# Shaping a minibinder for a Bacillaceae peptidase S9 protein

The target is a peptidase S9 prolyl oligopeptidase catalytic domain-containing protein from Bacillaceae, possibly just one domain of it: MGLMSDPYPSSITHDRYDVYINQDFIGQKYLLTAQESVHDIDEFLKNEGIKEFESYLDGDHYYIKAGENERRAAEVLKVYLQNR

The starting design is a 93-residue minibinder: MSEEEEEERAAFRVRIRAKILIVRIRRIIDMLRNPGASEEERREAREYAEKFSYKYSNIYREARPLLRSPYIRRLMEELKSALDLLKRIIASQ

Co-folded model of the target and the binder:
Amino acid sequence: MGLMSDPYPSSITHDRYDVYINQDFIGQKYLLTAQESVHDIDEFLKNEGIKEFESYLDGDHYYIKAGENERRAAEVLKVYLQNR
Amino acid sequence: MSEEEEEERAAFRVRIRAKILIVRIRRIIDMLRNPGASEEERREAREYAEKFSYKYSNIYREARPLLRSPYIRRLMEELKSALDLLKRIIASQ
């Protein structure tokens, strides 16, 4: 039997995530329906041809490490995140 | 900033915004066509979709001076087609 307790309910989700690229705040992703996810950002970047990046979710903070794609990823996401 | 650079930036914005809306429209279409979706889920999807005509109009206004571009024109046609399909599905329910 596992003794690890989860101090936070597993159903905790956020309707807004602060999004960062390489430590720079880029904007906020709002989830307006149950079908939307903060991970939609990853699929959109890939659709824009930006396939080499890492992402990490920490609470209501979403971090993207884009390496050499930083400038292009930031340009895409600045428009993407302004569009609610 | 040159006029050509401004046009390129506008085309970039239109491309990103149109693609976002296309994805959202298609997800709502899929939800409304899913026989397993609850009535609550269907209602929420329809309420969210009520904003899409306004969003389309905003994107089209930005796209209108750019419609000489075959790429932008085709993208806007795809968006309009998706929106029209969504409206037909909603009207049929």

The target's site combines a hydrophobic patch (Phe44, Val76, Val79, Tyr80), nearby acids (Asp40, Glu43, Glu48), and loops at Leu31–Glu36 and Asn83–Arg84. The binder's first helix lies across it, and its second helix reaches the loops.

All structures and outcomes here come from computation, not from experiment. Each round mutates the working design, the best so far, and is compared with it.

## 1. Binder positions 19, 48 and 55

Is the variant with Lys19→Leu, Tyr48→Val and Lys55→Ile worse at binding? Prediction: yes, it is worse.

Leu19 still touches the target's Phe44 but cannot keep lysine's salt bridge to Glu48. Val48 reaches only Thr33 of the target, losing Leu32, and Ile55 gives up a hydrogen bond to the target's Arg84 backbone. Any of these losses could contribute, and the starting design stays.

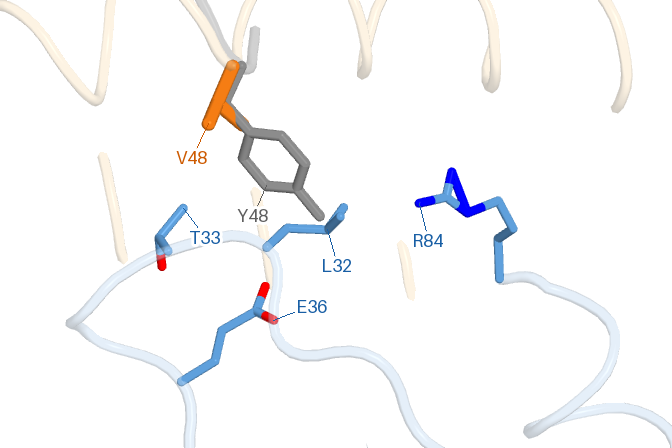
Tyr48→Val near target Leu32 and Thr33, with the old side chain gray, the new one orange and target residues blue. These views use one predicted model apiece and draw its polar contacts as dashes; the text goes by what most predictions agree on, which may be fewer bonds.

## 2. Binder positions 24, 48 and 55

Which way does affinity move with Arg24→Ser, Tyr48→Asp and Lys55→Ile? Prediction: sharply downward.

No reliable complex emerges, so only the old contacts guide us. The binder's Arg24 pairs with the target's Glu36 and hydrogen-bonds to its Arg84 backbone; serine is probably too short for that. Asp48 also brings negative charge toward an acidic site.

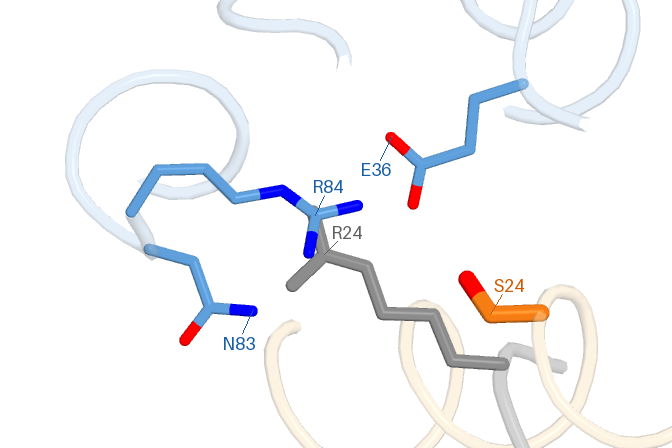
Arg24→Ser, with target Glu36, Asn83 and Arg84.

## 3. Binder positions 27, 28 and 48

Do Arg27→Lys, Ile28→Ser and Tyr48→Ile improve affinity? Prediction: no, it holds about steady.

Lys27 preserves the salt bridge to the target's Asp40, position 28 makes no lasting contact either way, and Ile48 still leans on the target's Thr33. The tyrosine ring seems dispensable, but none of the three mutations is adopted.

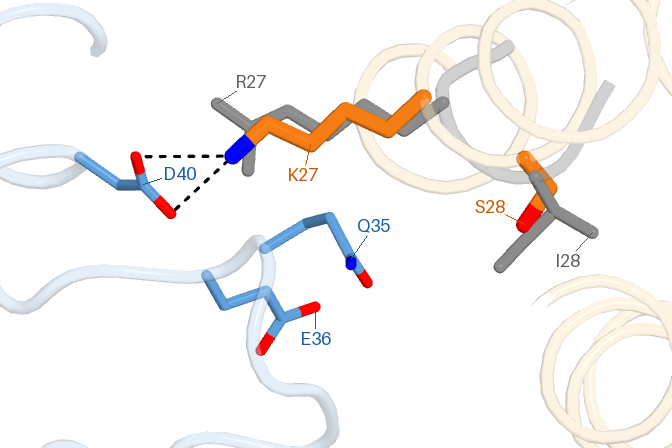
Arg27→Lys and Ile28→Ser, with target Gln35, Glu36 and Asp40.

## 4. Binder positions 16, 20 and 24

Does the design bind less well after Ile16→Met, Ile20→Leu and Arg24→Ala? Prediction: yes, far less well.

The two isoleucines sit against the target's Phe44 and Tyr80. Their replacements are hydrophobic but differently shaped, and alanine removes the polar links of Arg24. With no dependable placement of the binder, we cannot separate these effects.

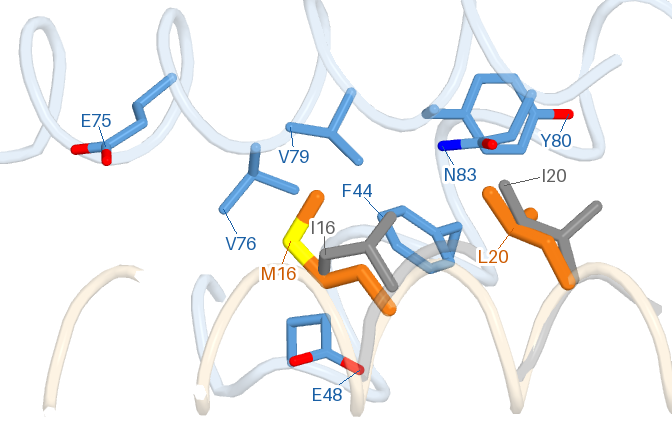
Ile16→Met and Ile20→Leu, with target Phe44, Val79 and Tyr80.

## 5. Binder positions 13 and 16

Is complex formation favored or disfavored by Arg13→Gln and Ile16→Val? Prediction: strongly disfavored.

The model finds no convincing arrangement. The binder's Arg13 only grazes the target's Val79, whereas Ile16 nestles among its Phe44, Glu48, Val79 and Tyr80. Valine is one carbon smaller, so an underfilled patch is the likelier explanation.

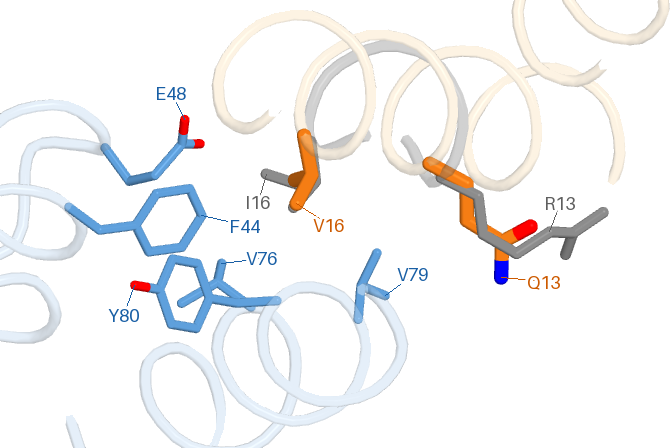
Ile16→Val and Arg13→Gln, with target Phe44, Val79 and Tyr80.

## 6. Binder positions 19 and 69

With Lys19→Leu and Ser69→Asn, is binding tightened or loosened? Prediction: much loosened, by the look of it.

The binder's position in the complex becomes uncertain. Its Ser69 lies in a loop with no stable target contact, so suspicion falls on Lys19. Lysine suits this spot because its carbon chain can rest on the target's Phe44 while its charged tip meets Glu48.

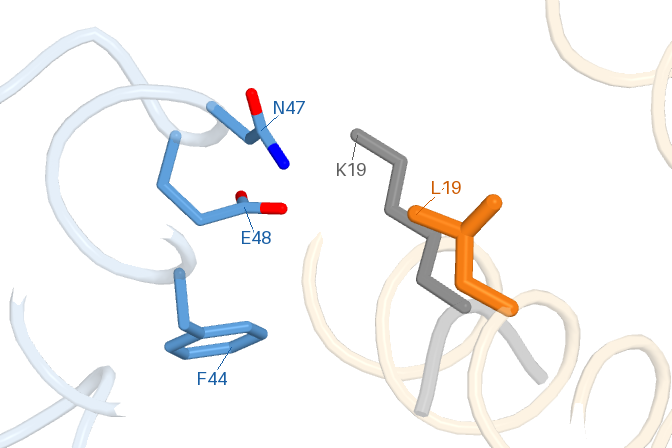
Lys19→Leu, with target Phe44, Asn47 and Glu48.

## 7. Binder positions 17 and 51

Is the variant with Arg17→Leu and Lys51→Arg a weaker binder? Prediction: no, it is stronger.

The binder's Arg17 only brushes the target's Val79 and Asn83, while Leu17 settles against both, plausibly extending the hydrophobic interface. Arg51, on the second helix, adds a faint touch on the target's Leu32. Both mutations enter the working design.

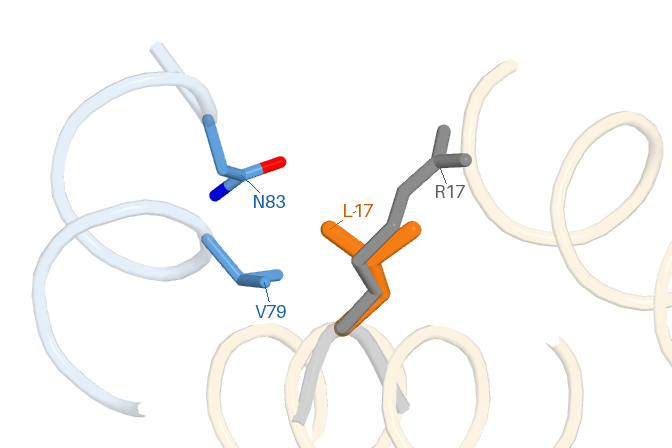
Arg17→Leu, with target Val79 and Asn83.

## 8. Binder positions 23 and 24

Where does affinity go with Val23→Met and Arg24→His? Prediction: down.

Met23 reaches the target's Glu43 and Phe44, where valine has no steady contact. But His24, shorter than arginine and mostly uncharged, loses the target's Leu32 and the salt bridge to its Glu36. That loss seems to outweigh the gain, and the pair is set aside.

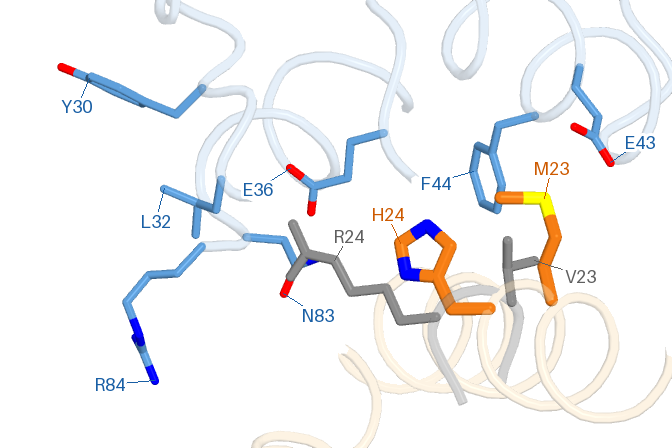
Arg24→His and Val23→Met, with target Leu32, Glu36, Glu43 and Phe44.

## 9. Binder positions 23 and 27

Can you say whether Val23→Met with Arg27→Lys improves affinity? Prediction: yes, it improves.

Met23 again lies against the target's Glu43 and Phe44, this time with the binder's Arg24 intact. Lys27 keeps the bridge to the target's Asp40 and adds contact with its Gln35. The contrast with round 8 points to His24 as the liability there. Met23 and Lys27 are both carried forward.

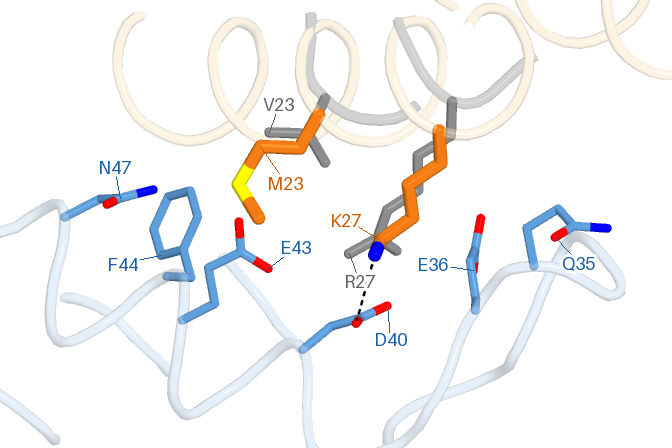
Arg27→Lys and Val23→Met, with target Gln35, Asp40, Glu43 and Phe44.

## 10. Binder positions 12, 28 and 55

Is binding poorer after Phe12→Asn, Ile28→Thr and Lys55→Trp? Prediction: yes, much poorer.

The binder's Phe12 covers the target's Glu75, Val76 and Val79, and small, polar asparagine holds none of them. Thr28 lets go of the target's Thr33, and Trp55 loses the bond to its Arg84 backbone. Uncovering the two valines is probably costly, though three losses coincide.

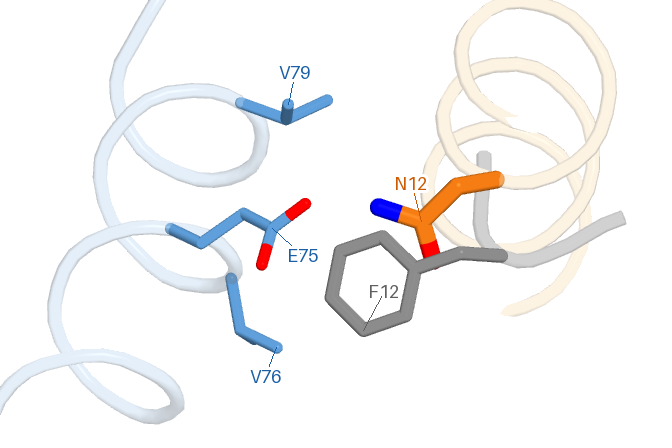
Phe12→Asn, with target Glu75, Val76 and Val79.

## 11. Binder positions 24 and 48

Do Arg24→His and Tyr48→Val favor or disfavor the complex? Prediction: they disfavor it heavily.

His24 has no lasting contact where arginine engages the target's Leu32 and Glu36. Val48 keeps the target's Thr33 but drops a hydrogen bond to its Ala34 backbone. Given round 8, histidine is the stronger suspect.

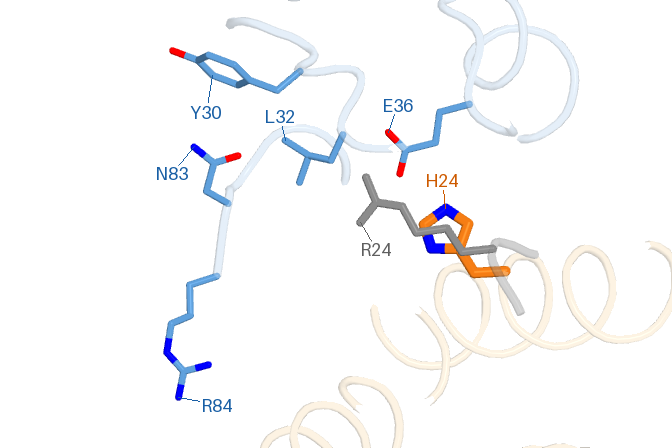
Arg24→His, with target Leu32, Glu36 and Arg84.

## 12. Binder positions 24 and 49

Do Arg24→His and Ala49→Leu tighten or loosen binding? Prediction: they appear to loosen it greatly.

The binder's position 49 has no regular target contact before or after, while His24 only skims the target's Glu36 and Arg84. Three different companion mutations now accompany a predicted decline with His24, suggesting that arginine's reach and charge matter.

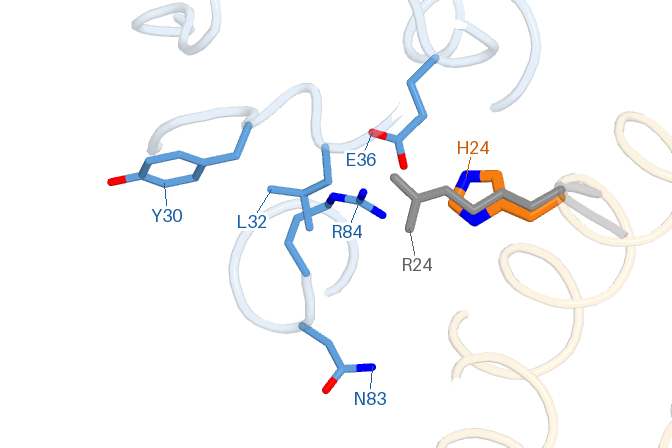
Arg24→His, with target Tyr30, Glu36 and Arg84.

## 13. Binder positions 12, 17 and 31

Is the variant with Phe12→Ile, Leu17→Ile and Met31→Gln worse at binding? Prediction: yes, far worse.

Ile12 loses the target's Val76 and Val79, and Ile17 also slips off Val79. Gln31 retains methionine's contact with the target's Gln35. Hydrophobicity alone apparently does not suffice at binder positions 12 and 17; size and branching seem to count too.

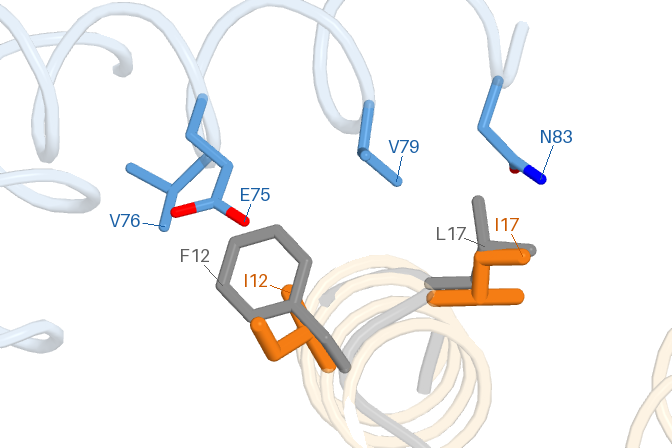
Phe12→Ile and Leu17→Ile, with target Glu75, Val76, Val79 and Asn83.

## 14. Binder positions 12, 19 and 48

In which direction do Phe12→Arg, Lys19→Arg and Tyr48→Asn move affinity? Prediction: steeply downward.

Arg12 hardly meets the target's Glu75 and abandons its valines. Arg19, despite keeping the charge, holds neither Phe44 nor Glu48 of the target, and Asn48 makes only glancing contact with its Leu32 and Thr33. Positive charge near acids seems no substitute for fit.

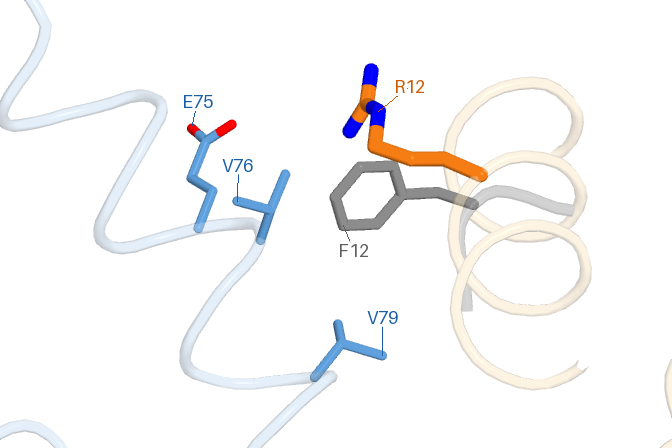
Phe12→Arg, with target Glu75, Val76 and Val79.

## 15. Binder positions 13, 16 and 24

Would Arg13→Pro, Ile16→Ala and Arg24→Asp raise affinity? Prediction: no, it drops steeply.

No trustworthy complex forms in the model, and each mutation offers a possible reason. Pro13 may disrupt the binder's first helix, Ala16 removes bulk from the hydrophobic patch, and Asp24 would repel the target's Glu36.

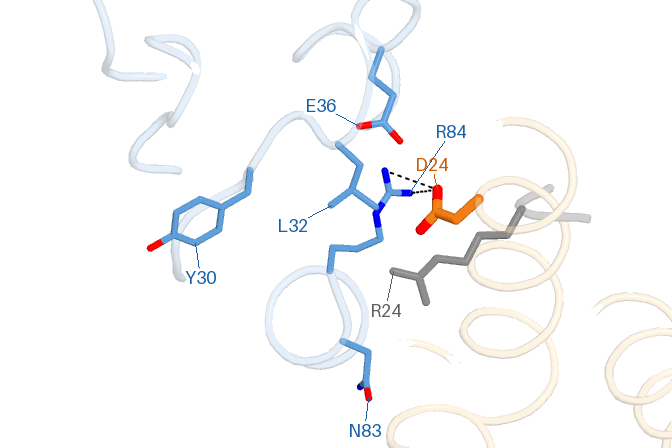
Arg24→Asp, with target Leu32, Glu36 and Arg84.

## 16. Binder positions 20, 33 and 48

Does the design bind worse after Ile20→Gly, Arg33→Lys and Tyr48→Val? Prediction: no, it binds better.

Gly20 keeps only light contact with the target's Phe44, Tyr80 and Asn83, yet its neighbors gain. The binder's Ile16 reaches the target's Val76, Met23 reaches the target's Asp40, and the Leu17 backbone hydrogen-bonds to the target's Asn83. Removing a side chain may let the helix sit closer, though glycine is not tested alone. Lys33 stays off the interface, and Val48 retains the target's Thr33. All three are kept.

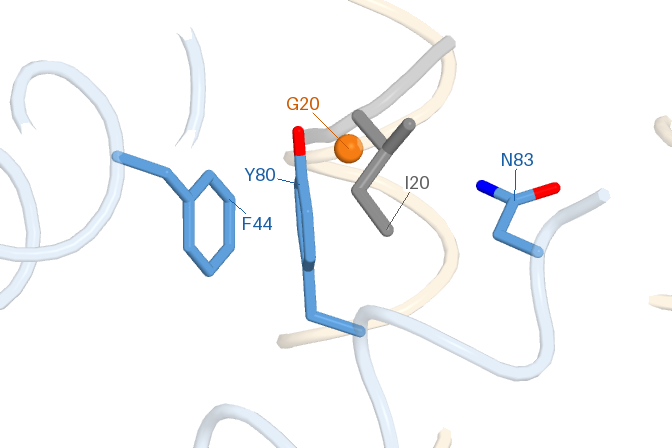
Ile20→Gly, with target Phe44, Tyr80 and Asn83.

## What this target wants

The best design overall comes from round 16 and is predicted to bind far better than the start. It carries Arg17→Leu, Ile20→Gly, Val23→Met, Arg27→Lys, Arg33→Lys, Tyr48→Val and Lys51→Arg.

Its sequence is: MSEEEEEERAAFRVRILAKGLIMRIRKIIDMLKNPGASEEERREAREVAERFSYKYSNIYREARPLLRSPYIRRLMEELKSALDLLKRIIASQ

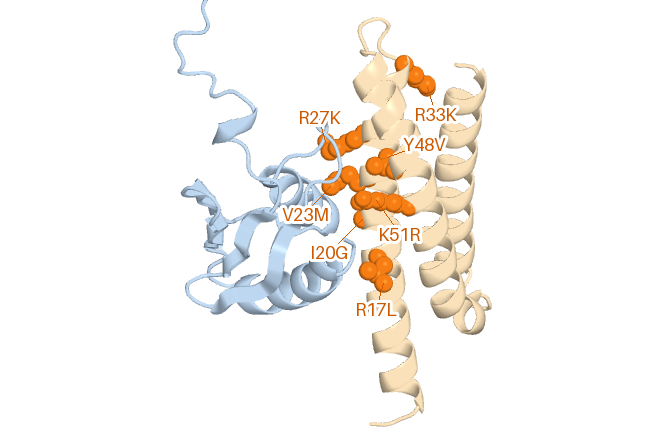
The final complex, with the target pale blue, the binder pale orange and side chains that differ from the start as orange spheres.

The predictions favor a first helix fitted closely to the target's hydrophobic patch: an aromatic Phe12, a full-sized Ile16, Leu17 and a long, flexible Met23. Among these, the binder's position 20 can be as small as glycine.

Around that core, they favor particular positive side chains. The binder's Lys19 pairs with the target's Glu48, and lysine or arginine at 27 pairs with the target's Asp40. The binder's Arg24 bridges to the target's Glu36 and, in the final model, hydrogen-bonds to its backbone at Tyr30, Asn83 and Arg84. On the second helix, position 48 accepts tyrosine, isoleucine or valine against the target's Thr33, and Lys55 bonds to the target's Arg84 backbone.

Since the mutations come in groups, the warnings are inferences. The predictions argue against replacing the binder's Phe12, Ile16, Lys19, Arg24 or Lys55, even with similar residues, and against small polar side chains at its position 48.